# Shaping an antibody Fv against a TY-Chap C-terminal domain

The target is a TY-Chap C-terminal domain-containing protein from Actinomycetes: MTLRRDQIEWACADSTALIELVGFGMDEVVELRELAEHEWDRGNAEIAQHLEQEASAWGHTVRLLRAALAAAGIEEHTGRHRRAS

The starting Fv is: VH: DVQLQESGPSLVKPSQTLSLTCSVTGDSISSNFWSWIRKFPGNRLEYMGYVILDDRTRYNPSLKSRISITRDTSKNQYYLDLNSVTTEDTATYYCANTGKGYWGQGTLVTVSA VL: DIVLTQSPATLSVTPGNSVSLSCRASQSIFSALHWYQQKSHESPRLLIKAASERLSGIPSRFSGSGSGTDFTLSINSVETEDFGMYFCQQFSLFPYTFGGGTKLEIK

Structure prediction before any mutation:
């Protein structure tokens, strides 16, 4: 589940929130894709496809948030990956 | 005026769960980032984690198996649970929205036998 | 994790003089850095957000500059109320991290 329109509009008014949401969204994409891979390996194709769709929705939301950052003239980290310990 | 207030025990025994409440007035916790941060003796600060959106969370990996952050929007409160504490968890605990500059007063929690 | 190194650890200054506090990141954090002041027995006070944006109500003698890995908090004409601890915090890559702090004290 991604952001509603009102949440995106609120975040675009606050550069700190926007930066943090981009990071959150990128982590969601990674986690959902890892979960989908796990469900594919277990043979649960329908669940895996749903997780991939949700990951794609977050990917799109991150792209919108990054466009807002660029419009505000703010540089940010691109291609960030969460490291497992 | 936005105010954050931590509440909970000041003394916890090793192996127990440390549970704190942050009460928020003047703003809704249903949006934005709401975090727990602690300050150890010696002035070292650690960002513990946050809750955002529809109860989504991120936790510092150093605490991931022990930490839980939850919220109750009807009470406008959010919570920290830290399991299996040791004396190394002795710190001043803050609830905060760091991007807005909102910080609670801080509560010292001592973990001691 | 991104390490923030603050220097100097302690800075002694006579009121009326100006100082600069350094925060250096172990990798680029672009402009995703906050500066805080913390006095004894108080909670942190956000001074500068996103490297250079001074919060409403913060005196204009405080300013932030830098991007990438090198950041500076400047205090022009230090006042007696400015003494205390100063911390930087990055919010570029989770987990977010803090610097070790700089203590500003009277000379």

Numbering runs sequentially along each chain, and binder residues carry the prefix VH or VL. All structures and binding effects here are computed, and experiments would be needed to confirm them.

The site is mostly helical, with the target's hydrophobic W10, I19, L21 and F24 lying among acidic residues such as E20 and D27. At the start, CDR-H1 meets target W10, E20 and L21, while CDR-H2 gathers around target F24 and reaches L3 and Q7. The VL loops touch target T16, I19 and E20, along with a loop around H77. Each variant is built from, and compared with, the best design so far, called the incumbent.

## CDR-H2 and its neighboring loops

The first mutant, VH L53F, is predicted to leave target binding about the same. The leucine in CDR-H2 rests against target L3, Q7, F24 and W58. Phenylalanine keeps L3 and Q7 but exchanges the others for W10 and L21. One hydrophobic patch appears to substitute for another, and the starting design remains the incumbent.

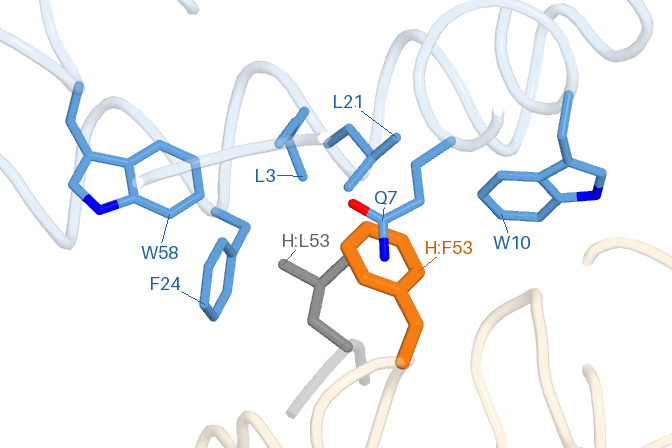
VH L53F near target L3, Q7, W10, L21, F24 and W58, with the old side chain gray, the new one orange and target residues blue. The close-ups each come from a single predicted structure, whose polar contacts are dashed; the text follows the consensus of the predictions, so the two can differ.

Given VH N32G + VH D54E + VH R56W + VL F30G, we would expect improved binding. VH D54 only grazes target R4, whereas the longer glutamate forms a salt bridge with it, hydrogen-bonds to Q7 and touches M1. VH R56 lies against target F24 and pairs with E28. Tryptophan gives up that charge pair but spreads its broad ring across target T2, L3, F24 and W58, while VH L53 shifts from L3 and F24 toward W10.

The glycines remove most of the contact of VH 32 with target W10, and of VL 30 with target E76 and H77. The new CDR-H2 interactions are a plausible source of the gain, although no mutation is tested alone. This variant becomes the incumbent, with all four mutations carried forward.

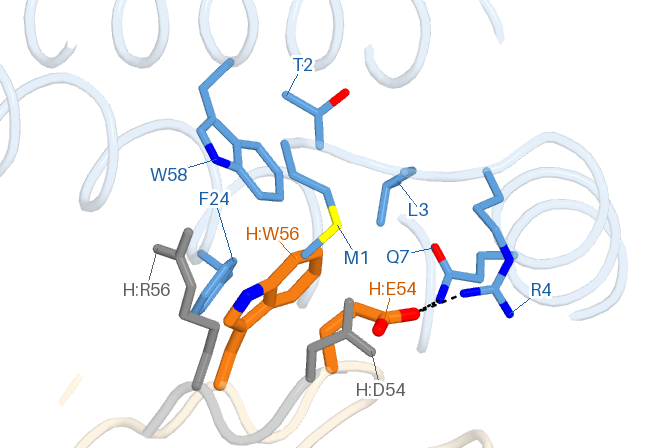
VH R56W and VH D54E beside target M1, T2, L3, R4, Q7, F24 and W58.

What VH L53F + VH E54S + VH W56R + VL G30F produces is weaker predicted binding. Serine at VH 54 is short and uncharged, and loses the links to target R4 and Q7. Arginine at VH 56 recovers the salt bridge to target E28 but leaves T2, L3 and W58. The phenylalanines add contact, VH F53 with target L3 and L21 and VL F30 with target E75, E76 and H77, yet apparently do not compensate. The incumbent stays.

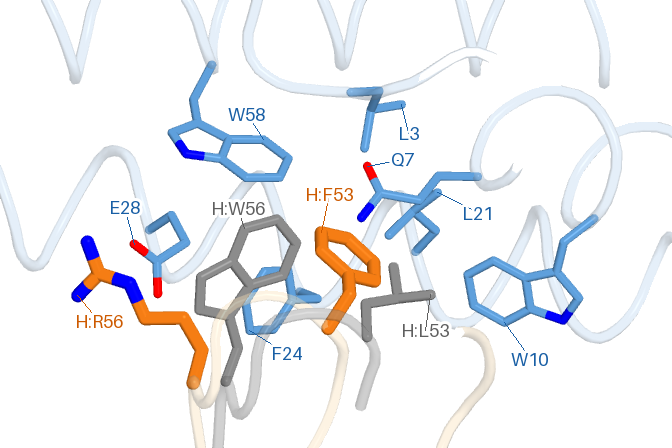
VH W56R and VH L53F with target L3, Q7, W10, L21, F24, E28 and W58.

## Aromatic side chains across both chains

Where VH G32D + VH W56F + VL I29S + VL F91L is made, predicted affinity falls sharply. No reliable bound structure emerges, so we can only ask what the incumbent's residues do. VH W56 covers the target L3, F24 and W58 patch, and VL F91 in CDR-L3 lies against target T16, I19 and E20. VH G32 and VL I29 merely brush target W10 and H77, respectively. Shrinking two well-placed aromatics could be costly, but the other changes may contribute. The variant is dropped.

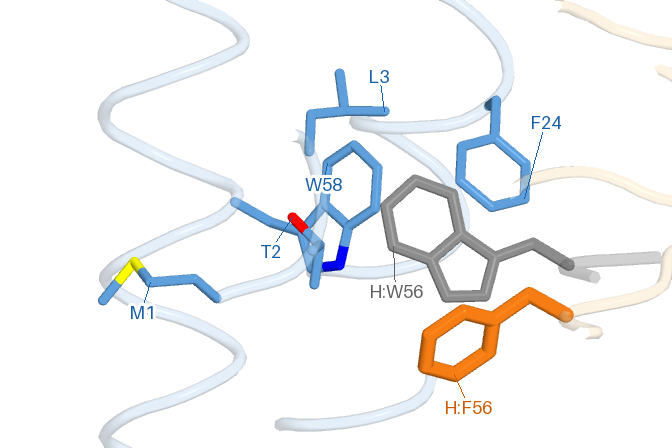
VH W56F with target M1, T2, L3, F24 and W58.

Applied to the incumbent, VH S31R + VH L53F + VL H34D + VL F94P is predicted to be very detrimental to binding. Again, the complex cannot be modelled with confidence. Before mutation, VH S31 touches target W10 and VH L53 touches Q7 and W10, while VL H34 and VL F94 only skim target T16 and D27, respectively. An aspartate near an acidic surface or a proline that constrains CDR-L3 might be responsible, but the contacts cannot settle it. None of these mutations is kept.

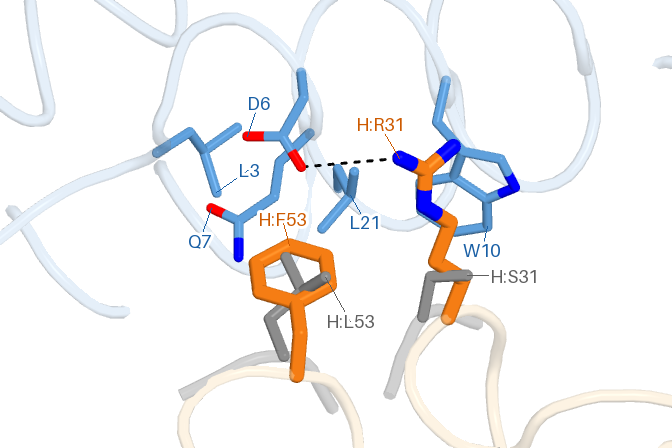
VH L53F and VH S31R near target L3, D6, Q7, W10 and L21.

It seems from the prediction that VH F33S is strongly unfavorable to binding. In the incumbent, this CDR-H1 ring contacts target W10, E20 and L21, bridging helical parts of the site. With serine, no dependable binding arrangement is found. Because this is a single mutation, the loss belongs to this position, probably because a small polar side chain cannot fill the ring's space. VH F33 stays.

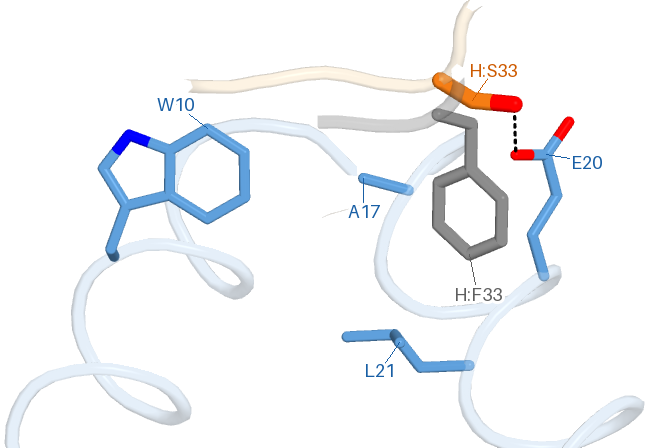
VH F33S among target W10, A17, E20 and L21.

## Position 31 on each chain

In mutant VL S31V, computed target binding is essentially preserved. The CDR-L1 serine has a glancing contact with target E75, and valine has an equally faint one with target I19. Neither seems to bury enough surface to matter, so the incumbent is unchanged.

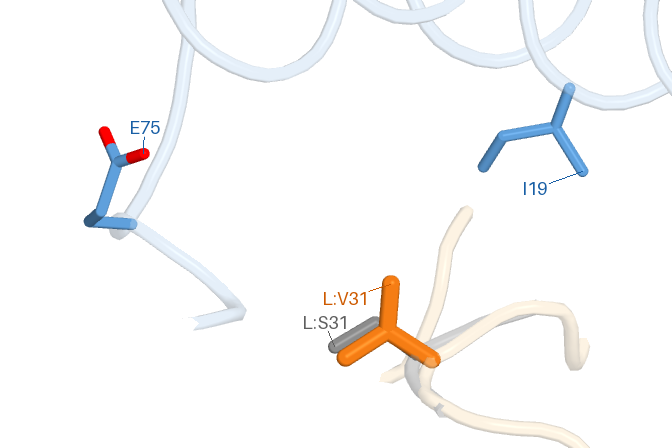
VL S31V with target I19 and E75.

Given VH S31M, the expected binding is improved. Serine touches only target W10, whereas methionine extends along the helix to D6 and Q7 as well. Its long, flexible, nonpolar side chain probably suits both the indole ring and the carbon portions of those polar residues. A hydrogen bond from VL S67 to target E75 disappears without cancelling the gain. VH M31 is carried forward in the new incumbent.

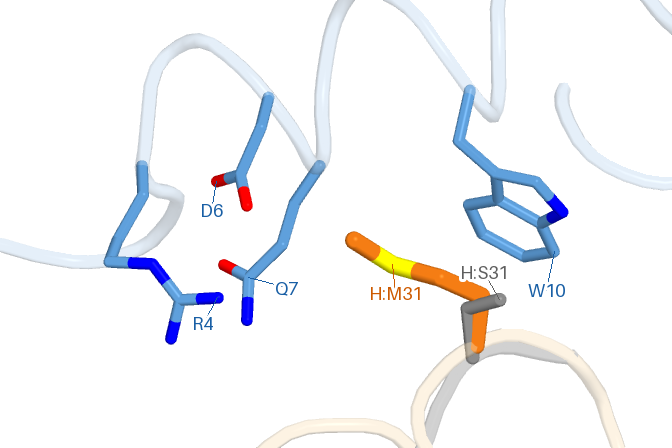
VH S31M beside target R4, D6, Q7 and W10.

## The CDR-H2 patch and the VL rim

What VH Y50F produces is nearly unaltered predicted binding. Either ring sits against target F24, suggesting that the tyrosine hydroxyl adds little. Elsewhere, VH K100 gains a salt bridge to target D14 and VL Y96 loses its hydrogen bond to target E20. With no clear advantage, the incumbent keeps its tyrosine.

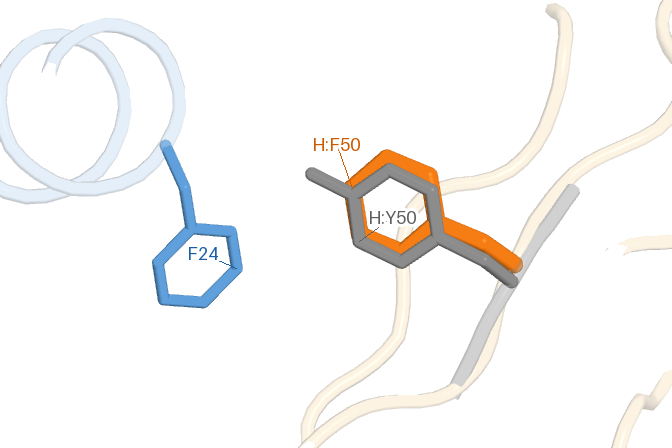
VH Y50F next to target F24.

Where VH L53Y is made, modelled affinity drops steeply. Leucine contacts target Q7 and W10, but tyrosine retains only Q7. Other interactions suffer too: VH E54 loses its hydrogen bond to target Q7, VH W56 leaves target L3, and VL Y96 loses its bond to target E20. The return of the bond from VL S67 to target E75 does not offset this.

Phenylalanine was tolerated here in the starting design, so a ring is not always harmful. The added hydroxyl may fit poorly, or there may be less room now that VH M31, E54 and W56 are present. Leucine stays.

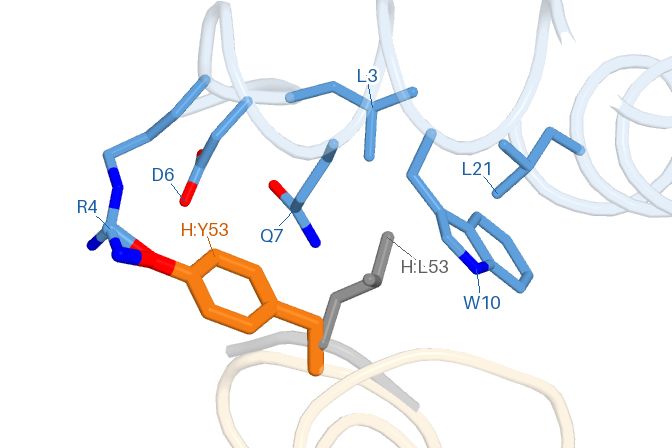
VH L53Y near target L3, R4, D6, Q7, W10 and L21.

Applied to the incumbent, VH L53I + VL I29S + VL G30Q + VL S92D is predicted to be detrimental to binding. Isoleucine keeps the contacts with target Q7 and W10, and VL Q30 meets target H77 more fully than glycine does. VL 29 and VL 92 lose their faint contacts with target H77 and R80, respectively. These small differences do not readily explain the decline, though replacing VL I29 might disturb its loop's shape. The variant is set aside.

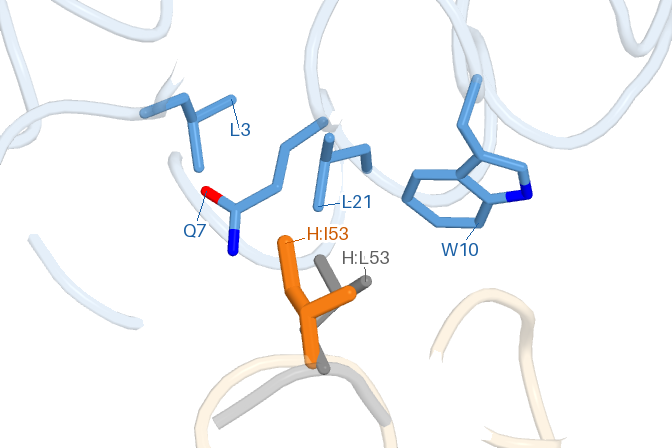
VH L53I with target L3, Q7, W10 and L21.

It seems that VL S31K is largely inconsequential for predicted binding. Serine just reaches target E75, and lysine makes no persistent target contact. A positive charge near a glutamate therefore does not guarantee a salt bridge. As with valine, the result suggests a tolerant rim position, and the incumbent stands.

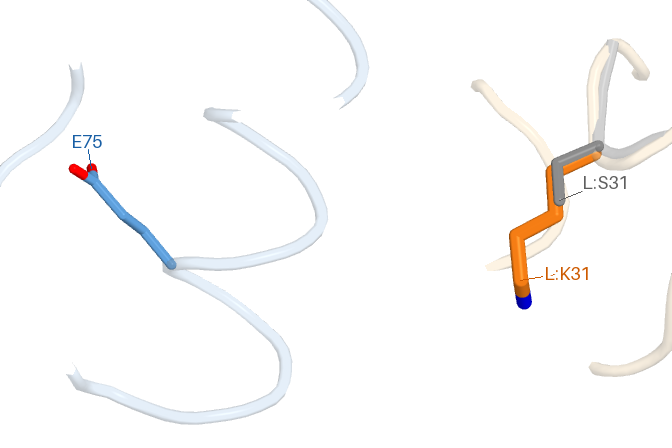
VL S31K and target E75.

## Around target R4, W10 and F24

In mutant VH M31I + VH G32N + VH I52F + VH E54D, predicted target binding is greatly diminished. No trustworthy complex is obtained. In the incumbent, VH M31 spans target D6, Q7 and W10, VH G32 grazes W10, VH I52 meets F24, and VH E54 engages R4 and Q7. Shorter side chains at VH 31 and 54 may lose their reach, while larger ones at VH 32 and 52 may crowd the site. These effects cannot be separated, and the variant is dropped.

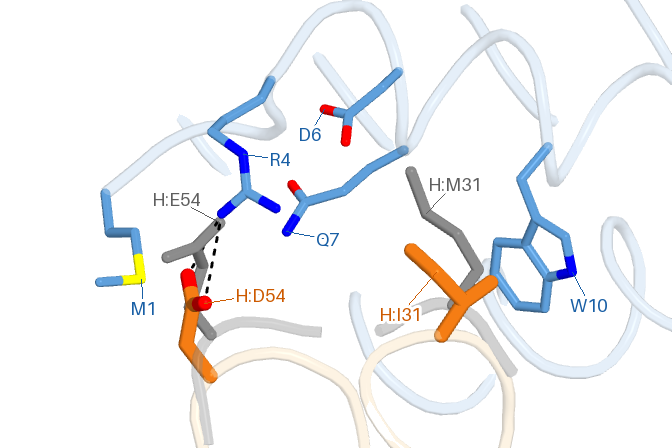
VH M31I and VH E54D near target M1, R4, D6, Q7 and W10.

Given VH M31I + VL Q27E + VL G30K + VL Y96V, we would expect much weaker binding. The bound structure is again too uncertain to interpret. Besides replacing the methionine, this variant removes VL Y96, which lies against target E20 and hydrogen-bonds to it, a bond that valine's side chain cannot make. VL Q27 has no lasting target contact and VL G30 only brushes target H77, so the other two positions are likelier causes. The incumbent is retained.

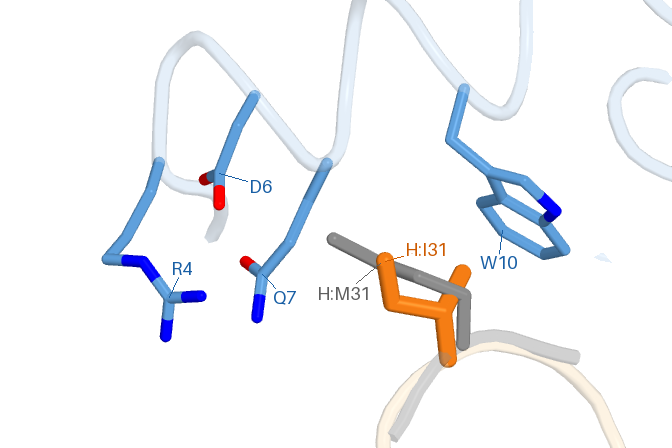
VH M31I, laid onto the incumbent's pose, with target R4, D6, Q7 and W10.

What VH I52S produces is weaker computed binding. Isoleucine presses against target F24, while serine makes no stable contact. VH Y50 also loses target F24, and VL Y96 loses its hydrogen bond to target E20, although VH W56 picks up target M1 and L21. The isoleucine appears both to supply hydrophobic surface and to help position its neighbor, and it is kept.

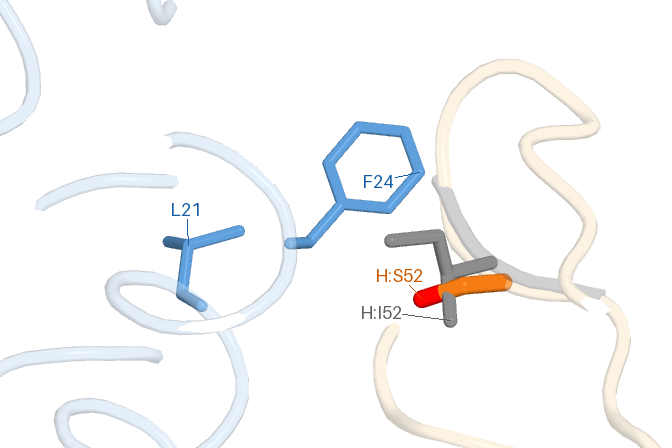
VH I52S beside target L21 and F24.

Where VH M31I + VH E54R + VL G30F + VL L93Q is made, predicted affinity falls a long way. Isoleucine at VH 31 keeps target W10 but misses D6 and Q7. Arginine at VH 54 loses the links to target R4 and Q7 and instead hydrogen-bonds to the backbone of M1 and T2, plausibly because R4 now repels it. VL F30 contacts target E76 and H77, and VL Q93 loses a slight contact with target R80. No single mutation can be blamed, and none is adopted.

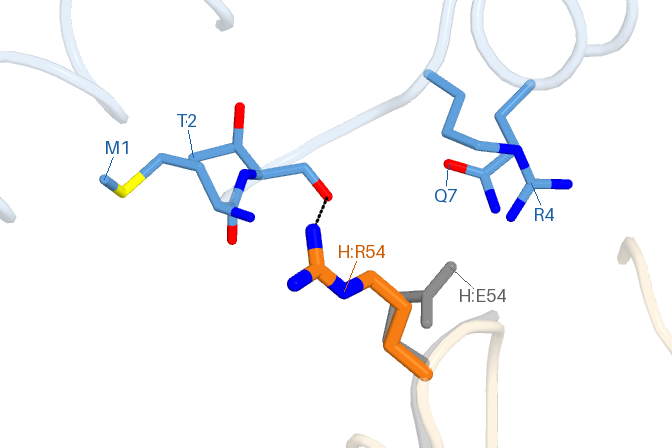
VH E54R with target M1, T2, R4 and Q7.

## The interface as a whole

The best design carries VH S31M + VH N32G + VH D54E + VH R56W + VL F30G. It has a confidently modelled interface and is predicted to bind far better than the start.

Its sequence is: VH: DVQLQESGPSLVKPSQTLSLTCSVTGDSISMGFWSWIRKFPGNRLEYMGYVILEDWTRYNPSLKSRISITRDTSKNQYYLDLNSVTTEDTATYYCANTGKGYWGQGTLVTVSA VL: DIVLTQSPATLSVTPGNSVSLSCRASQSIGSALHWYQQKSHESPRLLIKAASERLSGIPSRFSGSGSGTDFTLSINSVETEDFGMYFCQQFSLFPYTFGGGTKLEIK

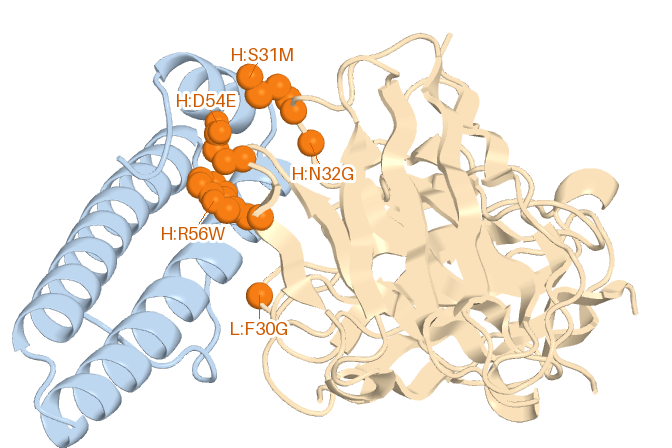
The final complex, with the target pale blue, the binder pale orange and side chains that differ from the start shown as orange spheres.

The predictions favor hydrophobic coverage of target W10, L21 and F24. Single mutations support a large ring at VH 33, a flexible methionine at VH 31 and a nonpolar residue such as isoleucine at VH 52. VH 50 accepts tyrosine or phenylalanine, and leucine suits VH 53. Evidence from combined mutations also favors tryptophan at VH 56, over target L3, F24 and W58, and glutamate at VH 54, reaching target R4 and Q7.

The modelled interface further includes VL F91 and VL Y96 around target E20, and salt bridges from VH R58 to target D27 and VL K49 to target D14, though none is tested alone. VL 31 offers little, and larger residues at VL 30 bring no evident benefit. The predictions argue most clearly against serine at VH 33 or 52 and tyrosine at VH 53. More tentatively, they disfavor isoleucine at VH 31 and any loss of length or negative charge at VH 54.